# Designing a Minibinder Against an RNase H Type-1 Domain

The target is an RNase H type-1 domain-containing protein from Amylolactobacillus. Domains of this family are best known for cutting the RNA strand of RNA-DNA hybrids.

Target: MLIIKTDAAFDPVTKNASIAYVIQDFTSKRIIASNAKRINVQDNHQAEFEALIDALKYLIDHDLTESIIEILTDSKGLFLSIEKSYSKSYPAESQLITDLLSQFNLYYTKLISDKENKHAHRLAITALHKKKEDQ
Starting binder, 90 residues: MTLEELLKEVEKLLEELKEFSNVEVDFEYFKGKGIISLKITVNINEGENLRNYRLDVSYDEDDEEEEKEVIELIKLFLEIVEIDIKELRR

Here is the predicted structure of the unmutated complex.
Amino acid sequence: MLIIKTDAAFDPVTKNASIAYVIQDFTSKRIIASNAKRINVQDNHQAEFEALIDALKYLIDHDLTESIIEILTDSKGLFLSIEKSYSKSYPAESQLITDLLSQFNLYYTKLISDKENKHAHRLAITALHKKKEDQ
Amino acid sequence: MTLEELLKEVEKLLEELKEFSNVEVDFEYFKGKGIISLKITVNINEGENLRNYRLDVSYDEDDEEEEKEVIELIKLFLEIVEIDIKELRR
Repeated sequence: MLIIKTDAAFDPVTKNASIAYVIQDFTSKRIIASNAKRINVQDNHQAEFEALIDALKYLIDHDLTESIIEILTDSKGLFLSIEKSYSKSYPAESQLITDLLSQFNLYYTKLISDKENKHAHRLAITALHKKKEDQ
Repeated sequence: MTLEELLKEVEKLLEELKEFSNVEVDFEYFKGKGIISLKITVNINEGENLRNYRLDVSYDEDDEEEEKEVIELIKLFLEIVEIDIKELRR
């Protein structure tokens, strides 16, 4: 049983964006995997969808689809999209998430506060700022 | 415990959950053409606490090993939902 925490960061002035995920074992709380990277998106809401897409693809690529997954997000838009299997504003991203989730037998999603998502948030923020060093 | 006995417990719990205005439940069970299919969705809207739980399984009705795995998965699903509801209410 795995816990997935996702977050995104977006600078509306520069249009720079980043995504992050942290995947933990539910019992031990040990981090199985984490990632953070810059991404091209139009807004922070799209970035939140992309963060979960990246995490789910990791699980599928590593043959972890028999795992029970708990998805923790601070994005209400992403949560509602998962609940309804639909998004008016992000229909392509919502459809992809629905298709990826169809490979899992049991999953559940919780809307959490940003205070409860600090680790994923720090990873996203760090990735957002790395471009300053790559001049 | 058999699948039939477990499904009766599932239906009883889900009917009890429907009595709460902040909980929505959808339960689908199909047995036909050699396949058993189960789909359970629970949605919780408790103030700012939004939660969605989904179980979706299909298996060959004659595969006893798959049935045992599905029975354990259903039990775990119910446990997760019940624990979370208790935590949200106290």

The binder's third strand (L50 to V57) lies along the target strand L106 to L111, and the two backbones pair through hydrogen bonds. Beside it, the binder's second helix (L73, L76, F77, I80) covers a greasy patch made by the target's M1, I68, L106 and Y108, while D84 forms a salt bridge with the target's K110. On the other side, the binder's N43 and N52 meet a target helix that includes K76, F79 and E83.

None of the binding effects below was measured: each comes from a computed score of the interface, and the structures are models too. Every design is compared with the reference, meaning the best design so far.

## 1. E48V/L50H/R51E

Problem: In the reference, the binder's L50 sits on the target's K76, F79 and L111 and pairs with L111 through the backbone. R51 lies against K110, positive beside positive, and E48 only grazes L111. If E48V/L50H/R51E were made, would predicted binding to the target suffer?

Solution: Yes, it would suffer badly, and the reference stays. The model finds no reliable placement for the variant, so there are no new contacts to read. One possible reason is that histidine, more polar than leucine, suits the greasy spot at 50 poorly, though the three replacements can't be separated.

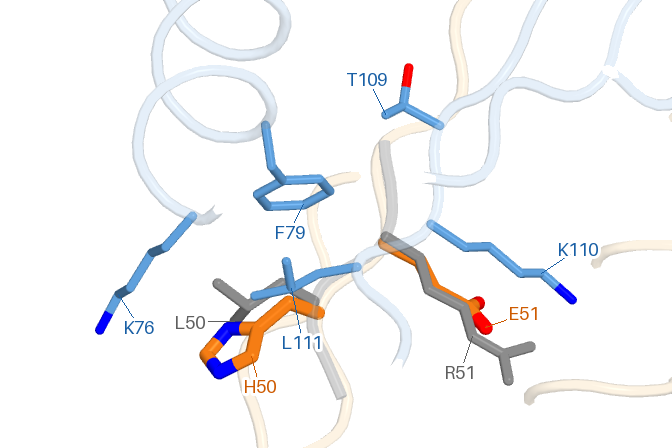
Close-up of L50H and R51E with the target's K76, F79, T109, K110 and L111; the old side chain is gray, the new one orange and the target's residues blue. Dashes in these pictures mark polar contacts in a single prediction; some don't hold up in repeat predictions, and the text doesn't count them.

## 2. R51G/D56A

Problem: R51 again faces the target's K110. D56, further along the strand, pairs with N105 through its backbone. Classify the R51G/D56A variant as affinity-enhancing, affinity-reducing, or neutral toward the target.

Solution: Predicted neutral, so the reference is kept. A56 keeps the backbone pairing, and G51 makes only faint contact with F79, T109 and K110. Losing a like-charge clash and losing arginine's contact may roughly cancel out.

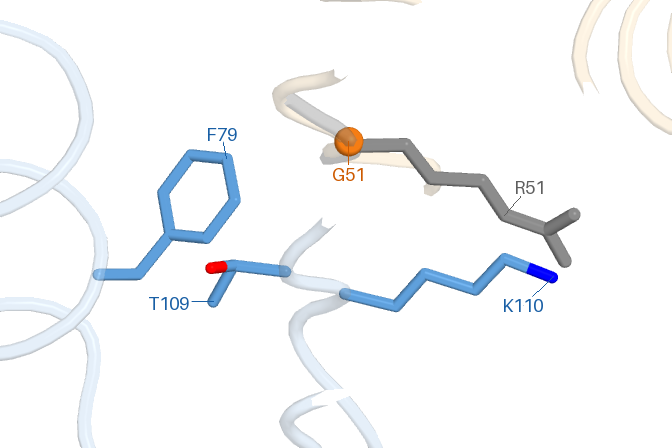
Close-up of R51G with the target's F79, T109 and K110.

## 3. N52M/I80L

Problem: N52 touches the target's F79 and E83 and pairs with T109 through the backbone. On the second helix, I80 rests on M1 and Y108. Tell me whether N52M/I80L affects how the binder is predicted to bind the target.

Solution: It seems to: predicted binding weakens greatly, and the reference stands. M52 actually reaches more of the target, adding I82 and Y107. But L80 has no lasting contact, and D84 loses its salt bridge with K110. The losses on the helix side may outweigh the gains at 52.

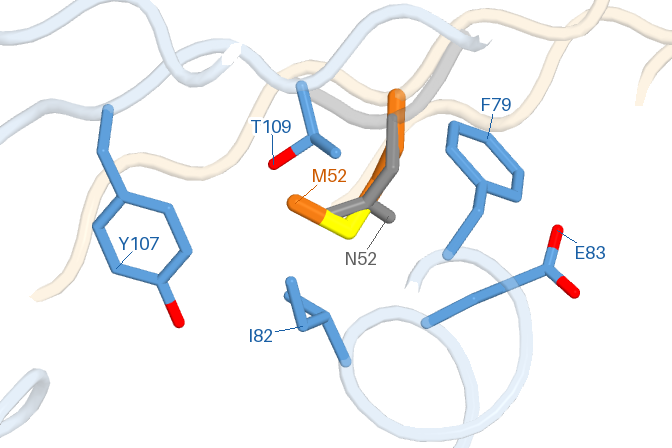
Close-up of N52M with the target's F79, I82, E83, Y107 and T109.

## 4. N43D/D56A

Problem: N43, on the binder's second strand, lies against the target's E83. D56 offers its backbone to N105. Is N43D/D56A an upgrade?

Solution: No, a steep predicted downgrade, and the reference doesn't change. A56 still pairs with N105, and D43 still touches E83, but now as one negative charge beside another. That repulsion is the likely problem, since D56A was tolerated in design 2.

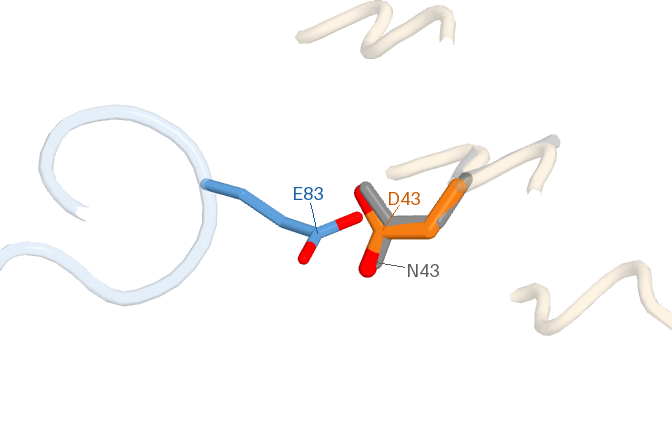
Close-up of N43D with the target's E83.

## 5. Y53F/R54G/L55W

Problem: These are three neighbors on the central strand. Y53 touches the target's Y108, and L55 touches L106. R54 pairs with Y107 through the backbone, while its side chain lies on Y107 and hydrogen-bonds to it and to the backbone of E83. If it isn't too much trouble, could you let me know whether Y53F/R54G/L55W is likely to hurt the interaction with the target?

Solution: Yes, it likely hurts it severely, and the reference remains. No dependable complex is predicted. Glycine gives up all of arginine's side-chain contacts, and tryptophan is much bulkier than leucine; either could contribute, but the design doesn't show which matters.

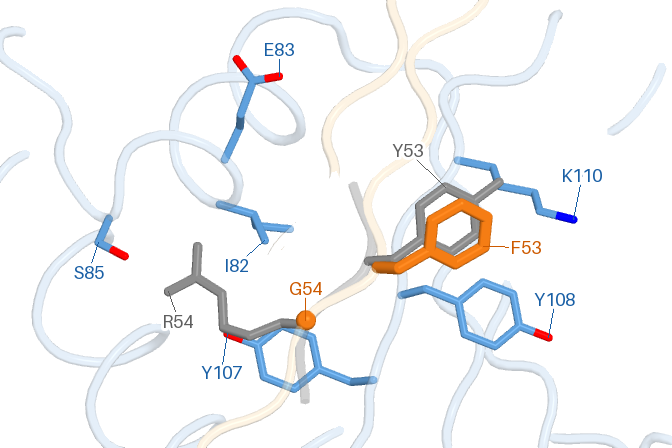
Close-up of R54G and Y53F, the variant laid onto the earlier design's pose, with the target's I82, E83, S85, Y107, Y108 and K110.

## 6. N45H/R51G/D56A

Problem: This is design 2 plus one more replacement. N45, on the second strand, has no lasting contact with the target; R51 and D56 are as described before. If N45H/R51G/D56A were made, would predicted binding to the target suffer?

Solution: No, it should improve, and this design becomes the reference. H45 hydrogen-bonds to the target's E83 and lies against it, although R54 loses its side-chain hydrogen bonds. Because R51G/D56A alone was neutral, N45H probably brings the gain, by giving the acidic E83 a polar partner.

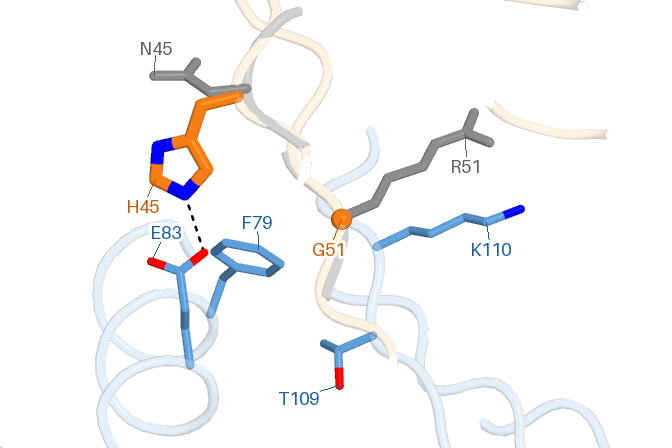
Close-up of R51G and N45H with the target's F79, E83, T109 and K110.

## 7. R54F/A56H/L73F

Problem: In the new reference, R54 still pairs with the target's Y107 and lies on it, A56 pairs with N105, and L73 covers I68 and L106. Classify the R54F/A56H/L73F variant as affinity-enhancing, affinity-reducing, or neutral toward the target.

Solution: Strongly affinity-reducing, by prediction, so the reference holds. The binder sits differently: F54 now pairs with T109 and touches F79, I82 and E83, H56 leans on Y107, and F73 spreads over I68, L106, Y107 and Y108. The added aromatic bulk may not fit the original arrangement.

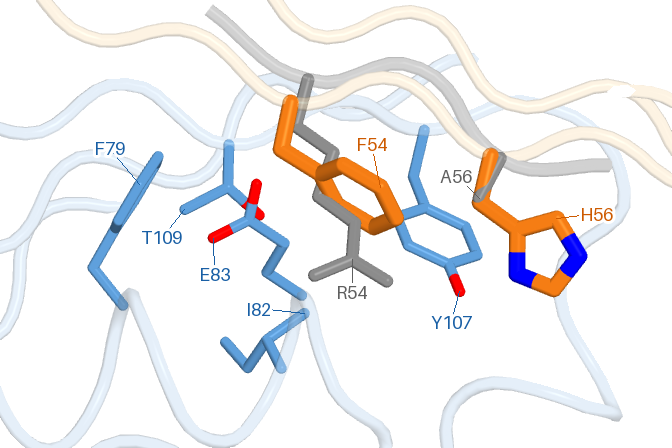
Close-up of R54F and A56H, the old binder laid onto the new pose, with the target's F79, I82, E83, Y107 and T109.

## 8. R54E/D84E

Problem: R54 pairs with and lies on the target's Y107, and D84 forms the salt bridge with K110. Tell me whether R54E/D84E affects how the binder is predicted to bind the target.

Solution: It seems to: predicted binding weakens greatly, and the reference is retained. The model can't place this variant with confidence. E84 keeps the negative charge on a longer side chain, while E54 reverses a charge not far from the target's acidic E83, which may be the costlier change.

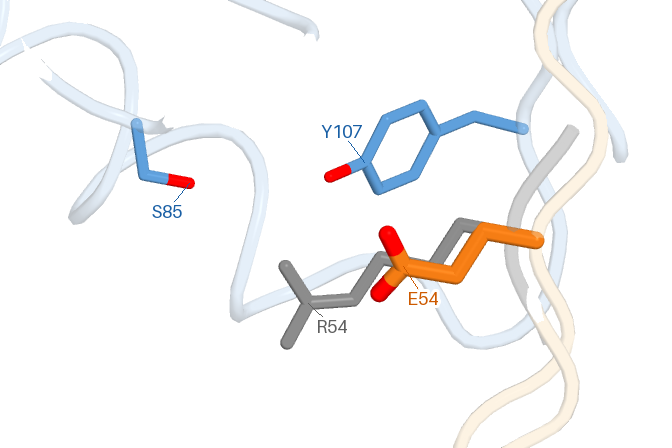
Close-up of R54E, the variant laid onto the earlier design's pose, with the target's S85 and Y107.

## 9. N43H/L73N/D84E

Problem: N43 touches the target's E83, L73 covers I68 and L106, and D84 holds K110. Is N43H/L73N/D84E an upgrade?

Solution: No, a large predicted downgrade; the reference carries on. The predicted complex is too uncertain to read contacts from. Polar asparagine is a poor match for the greasy surface under L73, a plausible cause among three replacements.

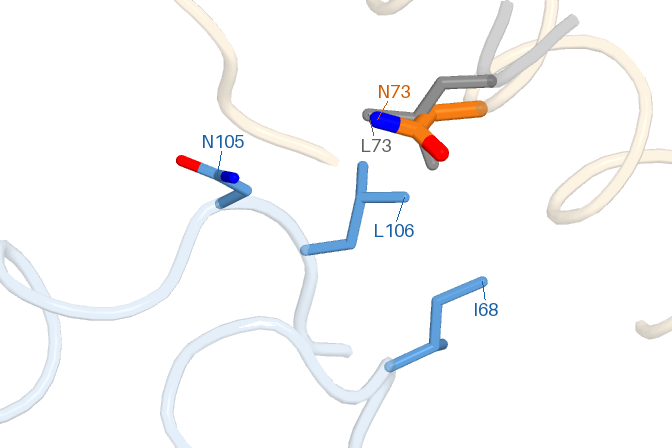
Close-up of L73N with the target's I68, N105 and L106.

## 10. Y53F/L76P

Problem: Y53 lies against the target's Y108 and K110, and L76, in the middle of the second helix, covers I68. If it isn't too much trouble, could you let me know whether Y53F/L76P is likely to hurt the interaction with the target?

Solution: Yes, it likely does great harm, and the reference is unchanged. Again, no trustworthy complex emerges. Proline tends to break helices, so L76P may disturb the whole helical side of the interface.

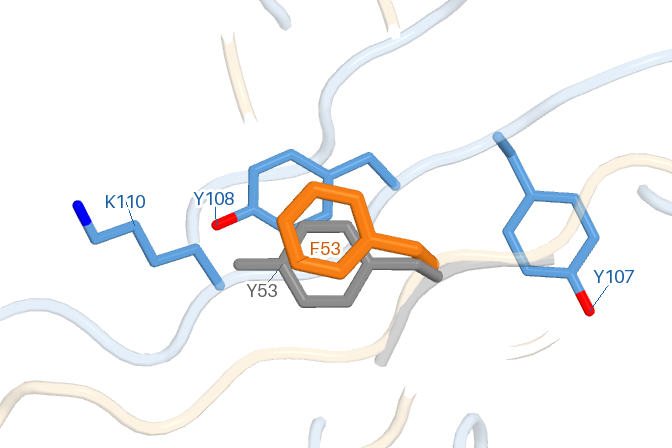
Close-up of Y53F with the target's Y107, Y108 and K110.

## 11. R54N/E69K/K75L

Problem: R54 pairs with the target's Y107 and lies on it. E69 and K75, both on the second helix, have no steady contact with the target. If R54N/E69K/K75L were made, would predicted binding to the target suffer?

Solution: No, it should improve, and this design is the new reference. N54 keeps both contacts with Y107, and A56 gains a backbone hydrogen bond to N105. K69 and L75 still touch nothing on the target. The contacts don't show which replacement helps.

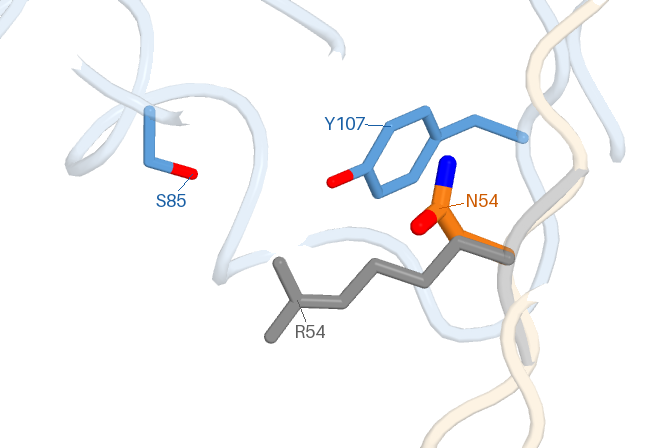
Close-up of R54N with the target's S85 and Y107.

## 12. V10L/I40T/N43D

Problem: N43 touches the target's E83, while V10 and I40 lie away from the interface. Classify the V10L/I40T/N43D variant as affinity-enhancing, affinity-reducing, or neutral toward the target.

Solution: Strongly affinity-reducing, by prediction, so the reference stays put. D43 again sets a negative charge beside E83, the likely cause, as in design 4. An extra hydrogen bond from N54 to the backbone of Y107 doesn't make up for it.

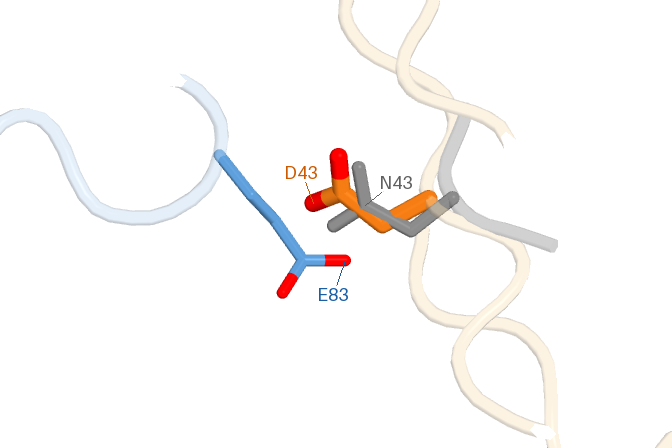
Close-up of N43D with the target's E83.

## 13. L50A/L55Y/L73V

Problem: Three leucines change together. L50 covers the target's K76, F79 and L111, L55 touches L106, and L73 covers I68 and L106. Tell me whether L50A/L55Y/L73V affects how the binder is predicted to bind the target.

Solution: It seems to: predicted binding weakens greatly, and the reference survives. No firm placement is found. Alanine and valine are smaller than leucine, so lost greasy contact is a reasonable guess, with L55Y also in play.

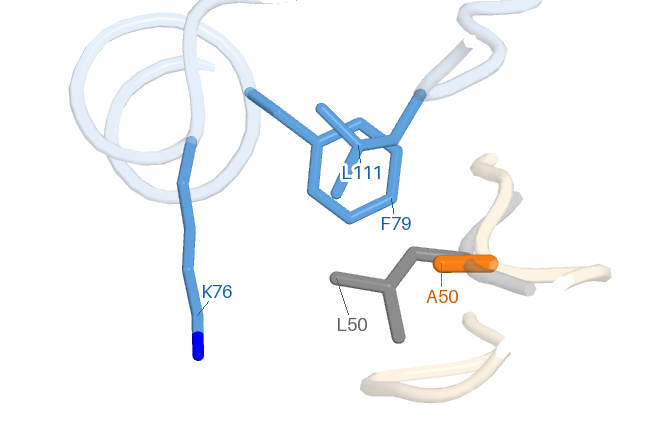
Close-up of L50A with the target's K76, F79 and L111.

## 14. G51Q/N54M

Problem: G51 only skims the target, near F79, E83, T109 and K110, while N54 pairs with Y107 and lies on it. Is G51Q/N54M an upgrade?

Solution: No, a severe predicted downgrade, and the reference is kept. Yet Q51 gains contact with K110, and M54 keeps both of N54's contacts. The contacts don't explain this result.

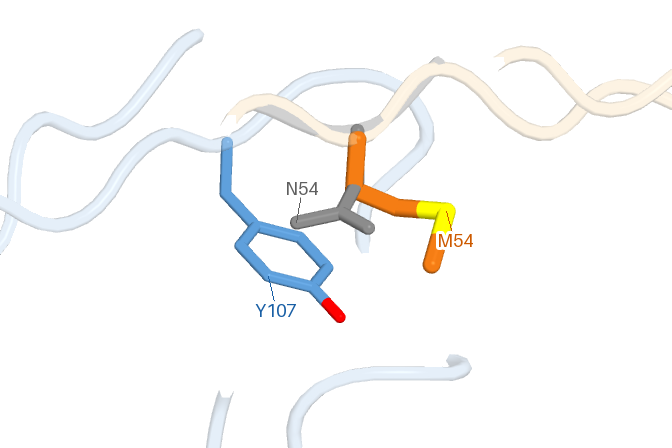
Close-up of N54M with the target's Y107.

## 15. L13F/N49F

Problem: Neither L13, on the first helix, nor N49, at the start of the third strand, has steady contact with the target. If it isn't too much trouble, could you let me know whether L13F/N49F is likely to hurt the interaction with the target?

Solution: No, it should actually help, and the variant takes over as the reference. F49 now lies against the target's K110, while F13 still touches nothing there. An aromatic ring can sit favorably beside a positive charge, which may explain the gain, though L13F isn't ruled out.

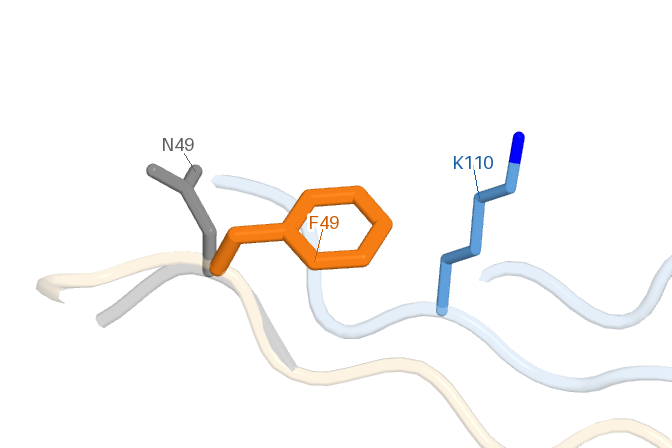
Close-up of N49F with the target's K110.

## 16. F30S/Y59F/L76I

Problem: L76 covers the target's I68; F30 and Y59 have no steady contact with the target. If F30S/Y59F/L76I were made, would predicted binding to the target suffer?

Solution: No, it would hold about steady, so the reference stays. I76 keeps I68 and adds L106. Isoleucine is as greasy as leucine and the same size, which fits the small effect.

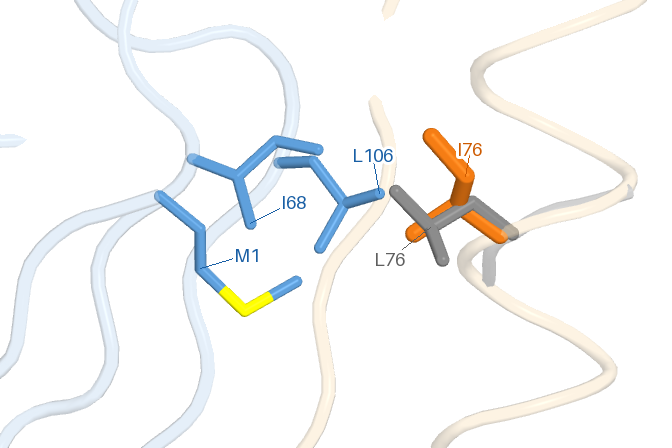
Close-up of L76I with the target's M1, I68 and L106.

## 17. N54Q/V57A/L73R

Problem: N54 pairs with the target's Y107 and lies on it, V57 touches N105, and L73 covers I68, N105 and L106. Classify the N54Q/V57A/L73R variant as affinity-enhancing, affinity-reducing, or neutral toward the target.

Solution: Affinity-reducing, by prediction, and the reference is not replaced. Q54 keeps its contacts, but A57 hardly meets N105, and R73 holds only N105. Putting a charged side chain where leucine covered I68 and L106 is the likeliest cost.

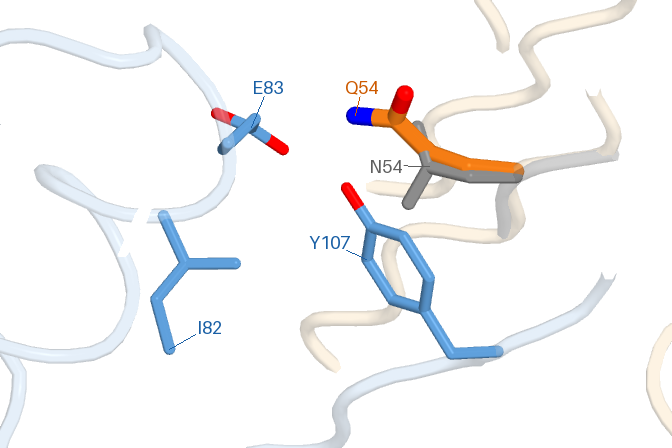
Close-up of N54Q with the target's I82, E83 and Y107.

## The best design

The best design overall is the one from design 15. It carries L13F/N45H/N49F/R51G/R54N/D56A/E69K/K75L relative to the start, and its predicted binding is far better.

Final binder: MTLEELLKEVEKFLEELKEFSNVEVDFEYFKGKGIISLKITVNIHEGEFLGNYNLAVSYDEDDEEEEKKVIELILLFLEIVEIDIKELRR

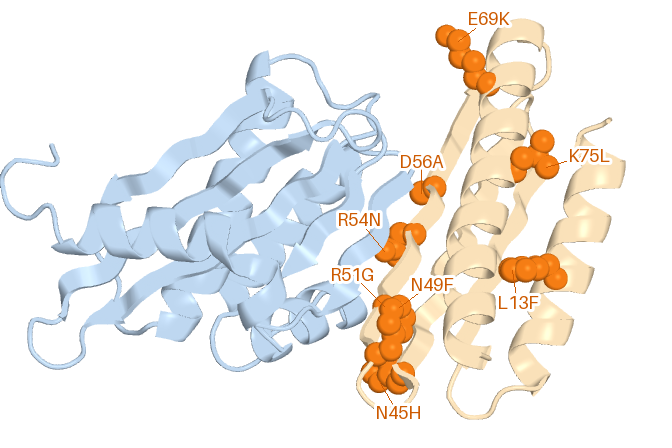
The whole final complex, target pale blue and binder pale orange, with the side chains that differ from the start as orange spheres.

## What this target wants from a binder

The predictions favor a binder strand paired with the target's N105 to L111, flanked by a greasy helix. On that strand, they favor leucine at 50 and 55, and on the helix, leucine at 73. Every replacement tried at these positions came out worse, though always in company. Position 76 accepts leucine or isoleucine; proline there appeared only in a failed design.

Near the target's E83, the predictions favor histidine at 45 and asparagine at 43. Aspartate at 43 is the clearest thing to avoid, since it fell far behind in two different settings.

Near the target's K110, they favor phenylalanine at 49 and aspartate at 84, with glycine tolerated at 51. At 54, asparagine belongs to the best design, while glycine, phenylalanine, glutamate, methionine and glutamine all appeared in weaker ones, never alone. At 56, where the backbone does the pairing, alanine serves well.